# Binder notes: an antibody Fv against a bacterial DUF4325 domain-containing protein

The site on this target sets a mixed chemical problem. It is mostly helical surface, where glutamates lie close to an arginine, with small nonpolar patches between them and a glycine-bearing loop at the edge. A binder has to answer charges of both signs and still cover the greasy ground. The target is a DUF4325 domain-containing protein from Bacteria, and the binder is an antibody Fv. All structures and binding effects described here are predicted by computation; none has been measured.

Target sequence: MAVLPMLKINIKKEFREDYLSRAAGEKLRSKILEARQRGERVELDFSGVTIASVSFFDEGIAKLAEQGWTKKKFEESVHLKDLQARDKILLQEICENRGLV

Starting binder, VH and VL: VH: DVQLQESGPSLVKPSQTLSLTCSVTGDTSGIFRWSWIRKFPGNRLEYMGFVNNAGYTSYNPSLKSRISITRDTSKNQYYLDLNSVTTEDTATYYCANQLGDYWGQGTLVTVSA VL: DIVLTQSPATLSVTPGNSVSLSCRASQSIDDVLHWYQQKSHESPRLLIKYASELESGIPSRFSGSGSGTDFTLSINSVETEDFGMYFCQQTLQRNRTFGGGTKLEIK

Predicted starting complex, target first:
């Protein structure tokens, strides 16, 4: 669904080598929430990176559950591009751990 | 700096429920799944299932009708109940975290009449 | 379920020599494959995660490679402390499965 305005975030460019920390995760989550407040969807482009970080995914995405987000709202609001299988599984597990289902 | 320790009976009779406790001490801030794994005689490992911090559980399909994994977060304890056991459930039982960075020492449970 | 087939079942080696252990998956699991060591009377110990990432504290003589269905654990210059069981595990699916194991023993 590509009818809404979309903010594109290239993870490698935005975070360079700091995509393992909770601070980087907090920055990501803030960007997602700000875009949602403006009525925009977000595309997260993981090209060229392997995250493999509980802290980054938990703080950046799974904690959207604290804002009342569900899996449905997340999928409507955020598109994940080029995420590797290991990171897809990790993200799914961390989201489940926070109840973002 | 995290320790997991299994406890429970070492002998269970067929048709009874096998009940084990995993007691956890130390800093658990990086742990989000509490798993049970067992090792049969002959060195075969079987993943049994987990409970996570939100109380969500997932079980090995071959055990799904007999298994329950629960938690008491106030005690940092995690429990395995396996109903209607047979001698084929004789194994060493381990608790572990999500990727197996931390394991308990294991407890041998023998199912025998 | 994803079946992991490990070979050989037993591998005899003289300390100082190098060995390779095989794990083959019944379907592609990308790189979501991990290696454990288990010595007698000990709990399993994580060696390699995600096919090739050496776990902290594990000696550099251990290495892993592979993707898809074929994976290899290599031990360069085997030491006497390395003898024991080695297991692969996939975590791509929620129902995680282990291989049948390879016993590494002194020749």
């Amino acid at each position: 669904m590509a009818v809404l305005p979309m903010l594109k975030i290239n993870i490698k460019k935005e975070f360079r080598e700091d995509y393992l920390s909770r601070a980087a995760g907090e920055k990501l989550r803030s960007k997602i929430l700000e875009a949602r407040q403006r009525g925009e969807r977000v595309e997260l482009d993981f090209s060229g990176v392997t995250i493999a970080s509980v802290s980054f995914f938990d703080e950046g995405i799974a904690k959207l559950a604290e804002q009342g987000w569900t899996k449905k709202k997340f999928e409507e609001s955020v598109h994940l591009k080029d995420l590797q299988a290991r990171d897809k599984i990790l993200l799914q597990e961390i989201c489940e751990n926070r109840g973002l289902v | 700096d995290v320790q997991l320790q299994e406890s429970g009976p070492s002998l269970v009779k067929p048709s009874q429920t096998l009940s084990l406790t995993c007691s956890v001490t130390g800093d658990t801030s990086g742990i989000f799944r509490w798993s049970w794994i067992r090792k049969f005689p002959g060195n075969r490992l079987e993943y049994m299932g987990f409970v996570n911090n939100a109380g969500y559980t997932s079980y090995n399909p071959s055990l799904k009708s007999r298994i329950s994994i629960t938690r008491d977060t106030s005690k940092n304890q995690y429990y395995l109940d396996l109903n209607s056991v047979t001698t084929e459930d004789t194994a060493t039982y381990y608790c572990a975290n999500q990727l197996g960075d931390y394991w308990g020492q294991g407890t041998l449970v023998t199912v025998s009449a | 379920d994803i079946v992991l087939t490990q070979s050989p079942a037993t591998l005899s080696v003289t300390p100082g020599n190098s060995v390779s252990l095989s794990c083959r998956a019944s379907q592609s699991i990308d790189d979501v494959l991990h290696w454990y060591q288990q010595k007698s009377h000990e709990s399993p110990r994580l060696l390699i995660k995600y096919a090739s990432e050496l776990e902290s504290g594990i000696p550099s003589r251990f290495s892993g490679s592979g993707s898809g269905t074929d994976f290899t654990l290599s031990i360069n210059s085997v030491e006497t402390e390395d003898f024991g069981m080695y297991f692969c595990q996939q975590t791509l699916q929620r129902n995680r499965t282990f291989g049948g194991g390879t016993k590494l023993e002194i020749k």

Binder residues carry the prefix H: or L:, and residues without a prefix belong to the target. Numbering runs sequentially along each chain, so it does not follow the usual antibody schemes.

In the starting model, the heavy chain covers the E93, E96 and N97 side. H:R33 forms salt bridges with E93 and E96, H:F32 rests on V54, L90, E93, I94 and N97, and H:N52 and H:N53 hydrogen-bond to E96 and N97. The light chain holds the other side. L:D31 and L:E53 pair with R86, L:Y50 covers R86, L:D30 and L:V32 sit on A85, L:L92 meets I89, and L:R94 and L:R96 pair with E96 and E93. This is the first parent sequence.

1. Flagging H:A54S, L:L92F and L:N95P — predicted tighter than the parent sequence. In CDR-H2, alanine 54 only grazes E96, N97 and G99, while serine hydrogen-bonds through its side chain to the backbone of E96. In CDR-L3, phenylalanine 92 reaches A85 as well as I89, probably because it is larger than leucine. L:P95, like L:N95, has no steady contact. The gain belongs to the trio, which becomes the new parent sequence.

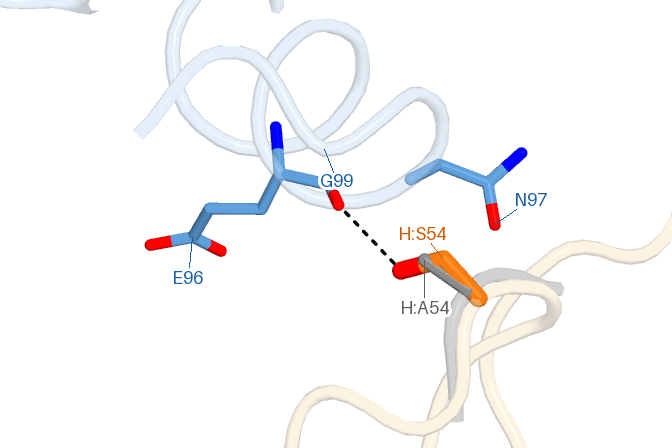
Close-up of H:A54S near E96, N97 and G99, with the old side chain in gray, the new one in orange and target residues in blue. Each close-up shows one of several predicted models, with close polar atoms joined by dashes; only those that persist from model to model count as bonds in the text.

2. The predicted interaction between the target and the H:S54A, L:F92L variant suffers. Alanine 54 in CDR-H2 gives up the hydrogen bond to the backbone of E96, having no polar group to make it. Leucine 92 in CDR-L3 keeps I89 but leaves A85, and L:V32 loses I89 too. Either mutation could be responsible. The parent sequence stays.

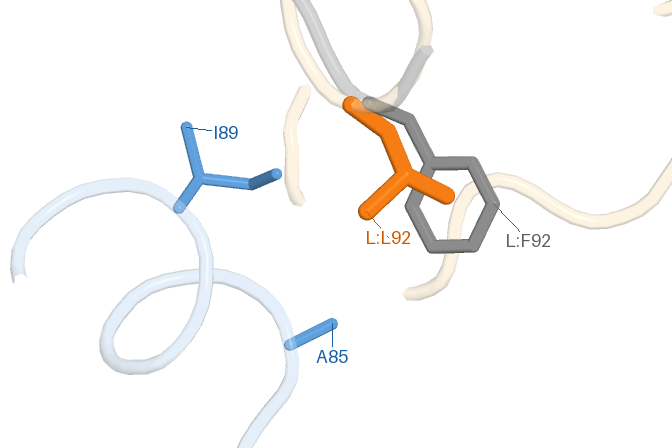
Close-up of L:F92L beside A85 and I89.

3. Judged against the parent sequence, H:G30T, H:S54G and L:T91M together confer diminished predicted binding to the target. H:S54G removes the side chain that hydrogen-bonds to E96, and glycine finds no steady contact. H:N53 also loses its hold on N97, and L:F92 comes off I89. In CDR-L3, methionine 91 brushes I89 and E93, little more than threonine does. Position 30 in CDR-H1 touches nothing steadily in either form. The parent sequence stays.

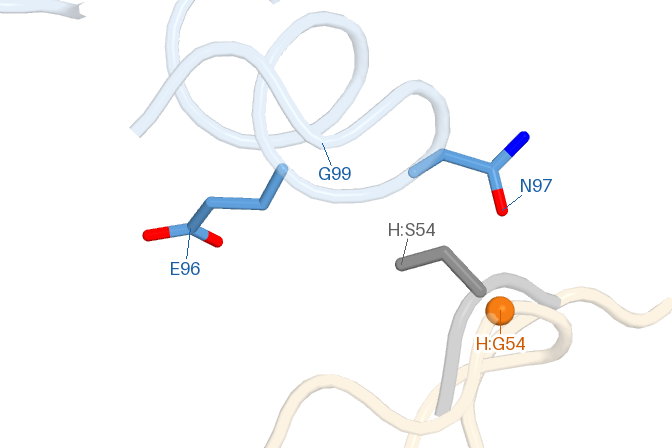
Close-up of H:S54G near E96, N97 and G99.

4. Flagging H:R33N, L:D30L, L:V32Y and L:E53A — predicted much looser than the parent sequence. The model finds no pose it can trust, so there are no new contacts to read. At stake in the parent are H:R33's salt bridges with E93 and E96, L:E53's with R86, and the contacts of L:D30 and L:V32 around A85. Losing charge partners on both chains probably hurts, but the four mutations cannot be separated. The parent sequence stays.

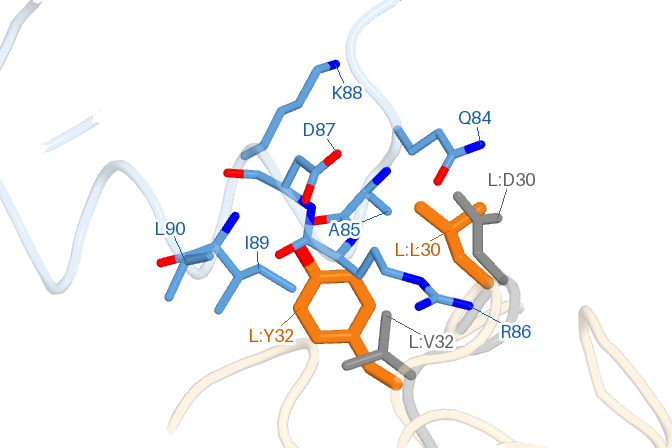
Close-up of L:V32Y and L:D30L, laid onto the earlier design's pose, around A85, R86 and I89.

5. The predicted interaction between the target and the L:D30E, L:F92L, L:R96L variant suffers. Glutamate 30 in CDR-L1 still sits on A85, and leucine 92 still covers A85 and I89. The clearest change is at L:96 in CDR-L3, where arginine's salt bridge with E93 disappears, as an uncharged leucine cannot replace it. H:R33 also loses its salt bridge with E96. The parent sequence stays.

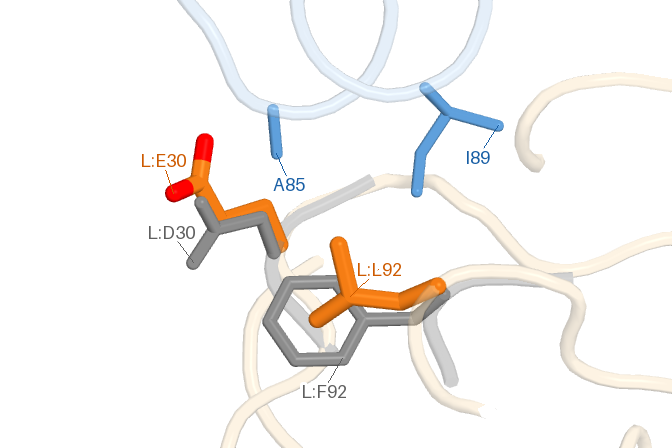
Close-up of L:F92L and L:D30E near A85 and I89.

6. Judged against the parent sequence, H:Y56F with L:T91Y confers improved predicted binding to the target. In CDR-H2, phenylalanine 56 gives up tyrosine's hydrogen bond to E96 but rests on both E96 and V101. In CDR-L3, threonine 91 hardly meets I89, whereas tyrosine covers I89 and E93 and hydrogen-bonds to E93. L:F92 gives up I89 but keeps A85. A large side chain that is both aromatic and polar probably suits this mixed patch. The pair is carried into the new parent sequence.

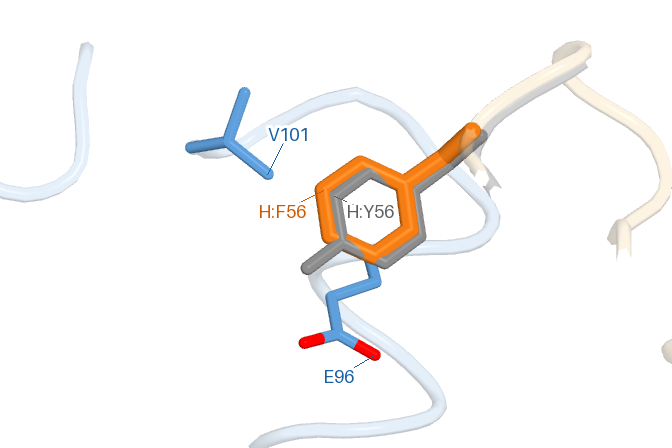
Close-up of H:Y56F beside E96 and V101.

7. Flagging H:N53Y and H:S54T — predicted much looser than the parent sequence. Both lie in CDR-H2. Tyrosine 53 covers N97 and hydrogen-bonds to its backbone, in place of the bond made by asparagine's own backbone. Threonine 54 loses the hydrogen bond to the backbone of E96 and only skims E96, N97, R98 and G99. H:F32 also leaves E93. The added bulk probably fits poorly here. The parent sequence stays.

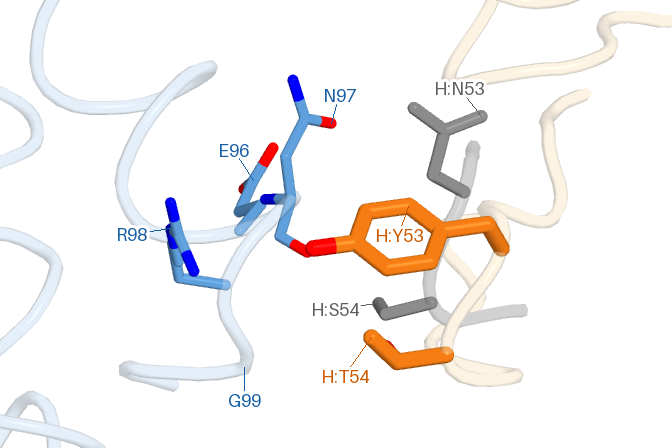
Close-up of H:S54T and H:N53Y near E96, N97, R98 and G99.

8. The predicted interaction between the target and the L:F92L, L:R96K variant suffers. Both mutations are in CDR-L3. Leucine 92 moves from A85 to I89, and L:V32 loses I89. Lysine 96 keeps arginine's positive charge but not its salt bridge with E93, so charge alone does not seem to be enough. The parent sequence stays.

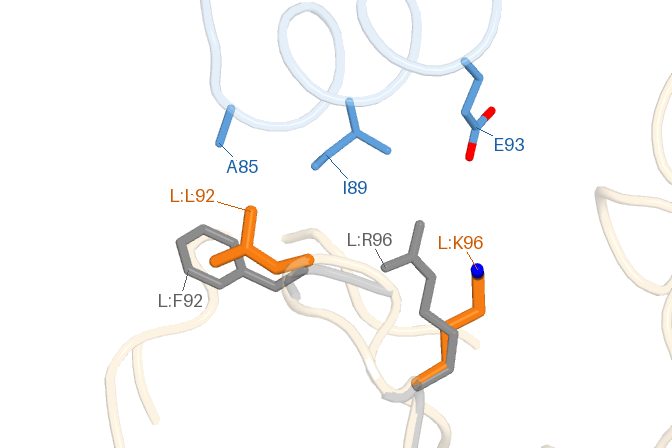
Close-up of L:F92L and L:R96K near A85, I89 and E93.

9. Judged against the parent sequence, L:Y50H with L:E53R confers diminished predicted binding to the target. In CDR-L2, histidine 50 still rests on R86, as tyrosine does. At L:53, a glutamate paired with R86 becomes an arginine facing it, and two positive charges probably repel. L:Y91 also loses its contacts with I89 and E93. The parent sequence stays.

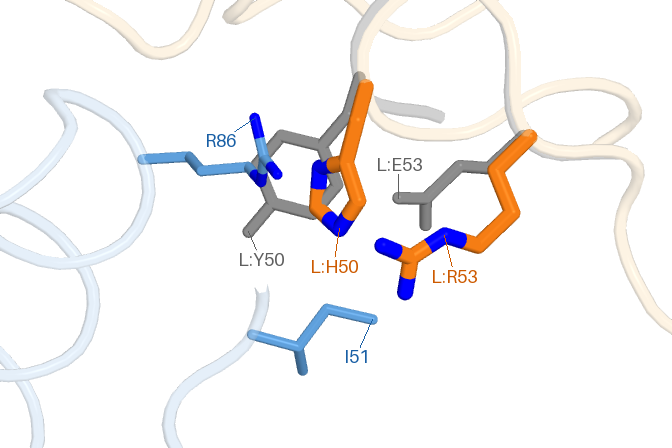
Close-up of L:E53R and L:Y50H near I51 and R86.

10. Flagging H:I31N, H:S54A, L:Y91S and L:F92L — predicted looser than the parent sequence. Serine 91 only skims I89 and drops the hydrogen bond to E93, probably because it is too small to cover the patch. Alanine 54 exchanges the bond to the backbone of E96 for contact with N97. Leucine 92 trades A85 for I89, and L:V32 lets go of I89. H:31, in CDR-H1, has no steady contact before or after. The parent sequence stays.

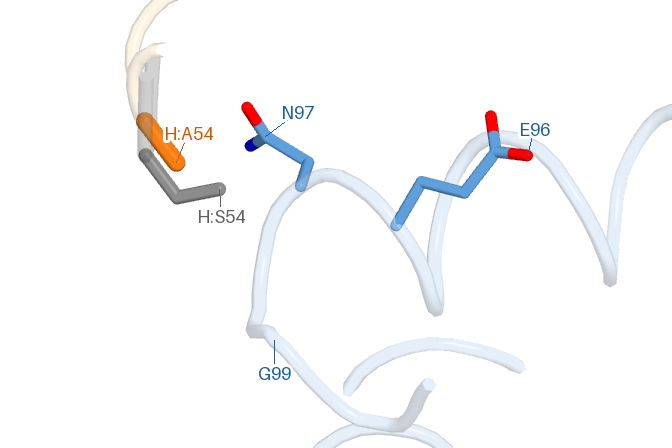
Close-up of H:S54A near E96, N97 and G99.

11. The predicted interaction between the target and the H:F56Y, L:Y91S, L:F92L variant suffers badly. Tyrosine 56 regains a hydrogen bond to E96 and keeps its contact with E96 and V101, yet the variant falls far behind. The two light-chain mutations lose the same contacts as in mutant 10, where the predicted loss is smaller. That hints that tyrosine 56 is unhelpful, though the contacts do not show why. The parent sequence stays.

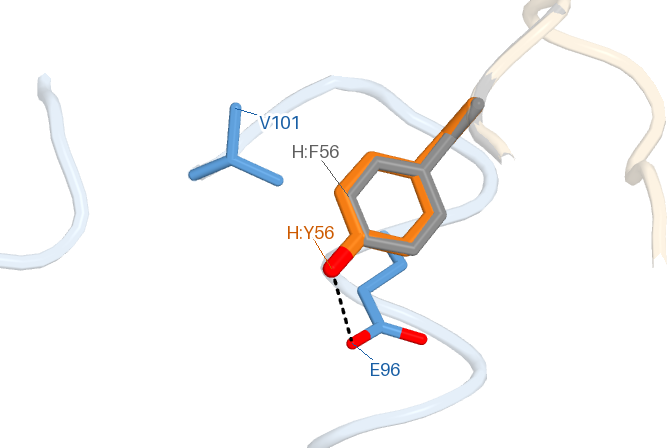
Close-up of H:F56Y beside E96 and V101.

12. Judged against the parent sequence, L:Y50V with L:F92G confers much diminished predicted binding to the target. No dependable pose emerges. In the parent, L:Y50 covers R86 and L:F92 covers A85. Valine and glycine are smaller and not aromatic, so both patches are probably left poorly covered. The parent sequence stays.

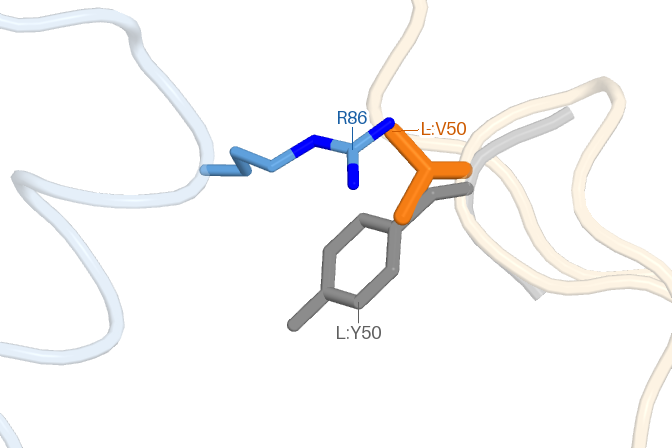
Close-up of L:Y50V, laid onto the earlier design's pose, at R86.

13. Flagging H:G30T and L:Y91L — predicted looser than the parent sequence. Leucine 91 makes only marginal contact with I89 and loses E93 entirely, since it has no polar group to hydrogen-bond with the glutamate. H:T30 is as detached from the target as H:G30, so the visible loss is all at L:91. The parent sequence stays.

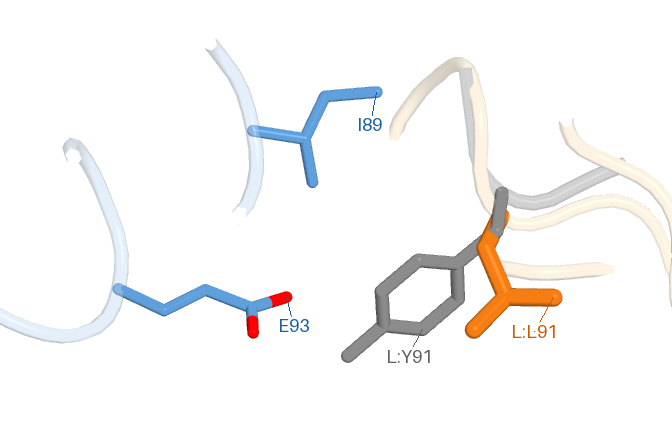
Close-up of L:Y91L near I89 and E93.

14. The predicted interaction between the target and the H:R33K, L:E53D variant is essentially unaffected. Lysine 33 in CDR-H1 keeps the salt bridge with E93 but loses the one with E96. Aspartate 53 in CDR-L2 still pairs with R86. Both mutations preserve charge, which probably explains the small effect. The parent sequence stays.

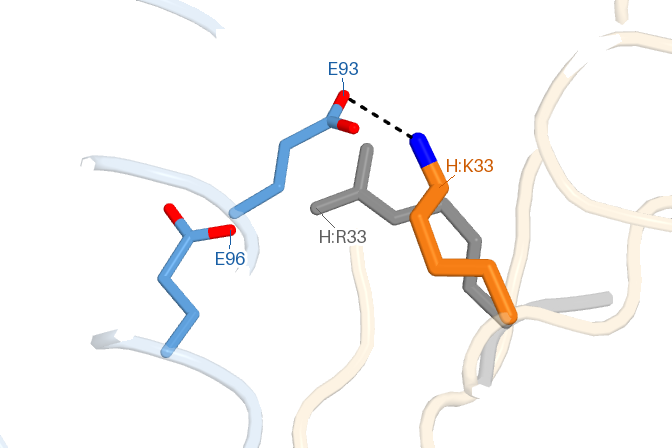
Close-up of H:R33K near E93 and E96.

15. Judged against the parent sequence, H:R33E, H:Q98N, H:L99F and L:I29V together confer improved predicted binding to the target. The contacts do not explain it. Glutamate 33 still rests on E93, but it swaps two salt bridges for like charge beside E93 and E96, which would normally be a cost. Positions H:98 and H:99 in CDR-H3 and L:29 in CDR-L1 have no steady contact before or after. The credit stays with the group, which becomes the new parent sequence.

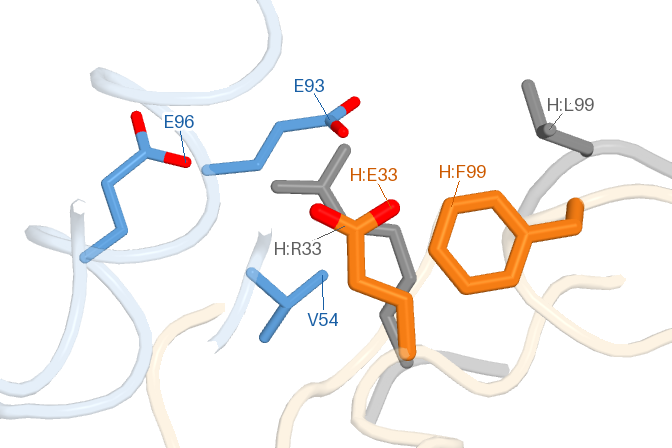
Close-up of H:R33E and H:L99F near V54, E93 and E96.

16. Flagging H:N52T, H:N53S, L:Y50Q and L:R94N — predicted much looser than the parent sequence. The model again fails to place the binder reliably. The parent contacts at risk are the hydrogen bonds of H:N52 and H:N53 to E96 and N97, L:Y50's cover of R86 and L:R94's salt bridge with E96. Neutral asparagine cannot replace that last one, but no single mutation can be blamed. The parent sequence stays.

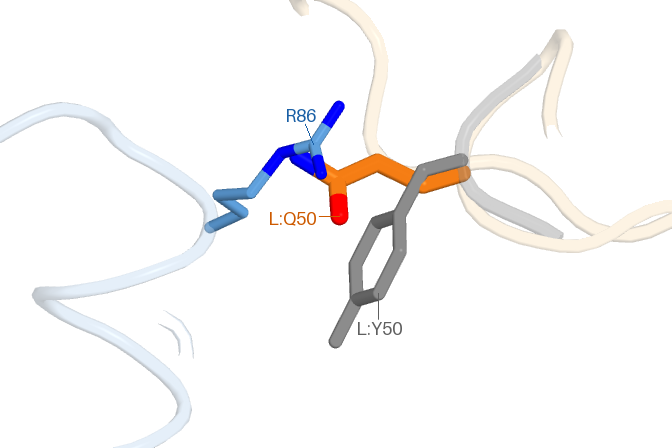
Close-up of L:Y50Q, laid onto the earlier design's pose, at R86.

17. The predicted interaction between the target and the H:N52H, L:V32I variant suffers badly. Here too, no trustworthy pose appears. In the parent, the side chain of H:N52 hydrogen-bonds to the backbone of E96, and L:V32 lies against A85, R86 and I89. Both replacements are larger, so crowding is a possible cause, but the two cannot be told apart. The parent sequence stays.

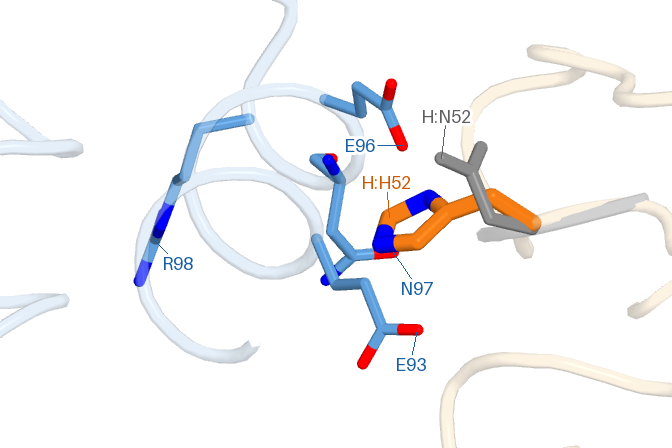
Close-up of H:N52H, laid onto the earlier design's pose, near E93, E96, N97 and R98.

The best design overall is therefore mutant 15. It differs from the start by H:R33E, H:A54S, H:Y56F, H:Q98N, H:L99F, L:I29V, L:T91Y, L:L92F and L:N95P. It is predicted to bind far better than the starting binder, with moderate confidence in its modelled interface.

Best design, VH and VL: VH: DVQLQESGPSLVKPSQTLSLTCSVTGDTSGIFEWSWIRKFPGNRLEYMGFVNNSGFTSYNPSLKSRISITRDTSKNQYYLDLNSVTTEDTATYYCANNFGDYWGQGTLVTVSA VL: DIVLTQSPATLSVTPGNSVSLSCRASQSVDDVLHWYQQKSHESPRLLIKYASELESGIPSRFSGSGSGTDFTLSINSVETEDFGMYFCQQYFQRPRTFGGGTKLEIK

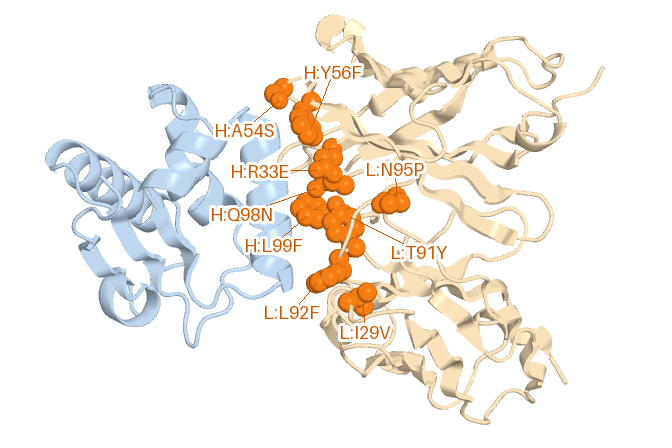
The whole final complex, with the target in pale blue, the binder in pale orange and the side chains that differ from the start as orange spheres.

## What this target wants from a binder

The predictions favor a light chain that answers both charges. Around R86, they favor an acid at L:53, where aspartate is tolerated but alanine and arginine appear in losing mutants, and tyrosine at L:50, where histidine, valine and glutamine all do. L:D31 also pairs with R86 but is never varied. Facing E93, arginine at L:96 looks better than leucine or lysine, and arginine at L:94 serves E96.

Over A85 and I89, they favor tyrosine at L:91, phenylalanine at L:92 and valine at L:32. Serine or leucine at L:91 gives up contact with E93, and leucine at L:92 never appears in an improved mutant.

On the heavy chain, they favor asparagine at H:52 and H:53 and serine at H:54, which hydrogen-bond at E96 and N97. Alanine, glycine and threonine at H:54 all lose that bond. Phenylalanine looks better than tyrosine at H:56. H:33 remains a puzzle: lysine is tolerated and glutamate sits in the best design, so a positive charge there does not seem essential.

Nearly all of this rests on mutations made together, so each preference is a lead to test singly rather than a settled rule.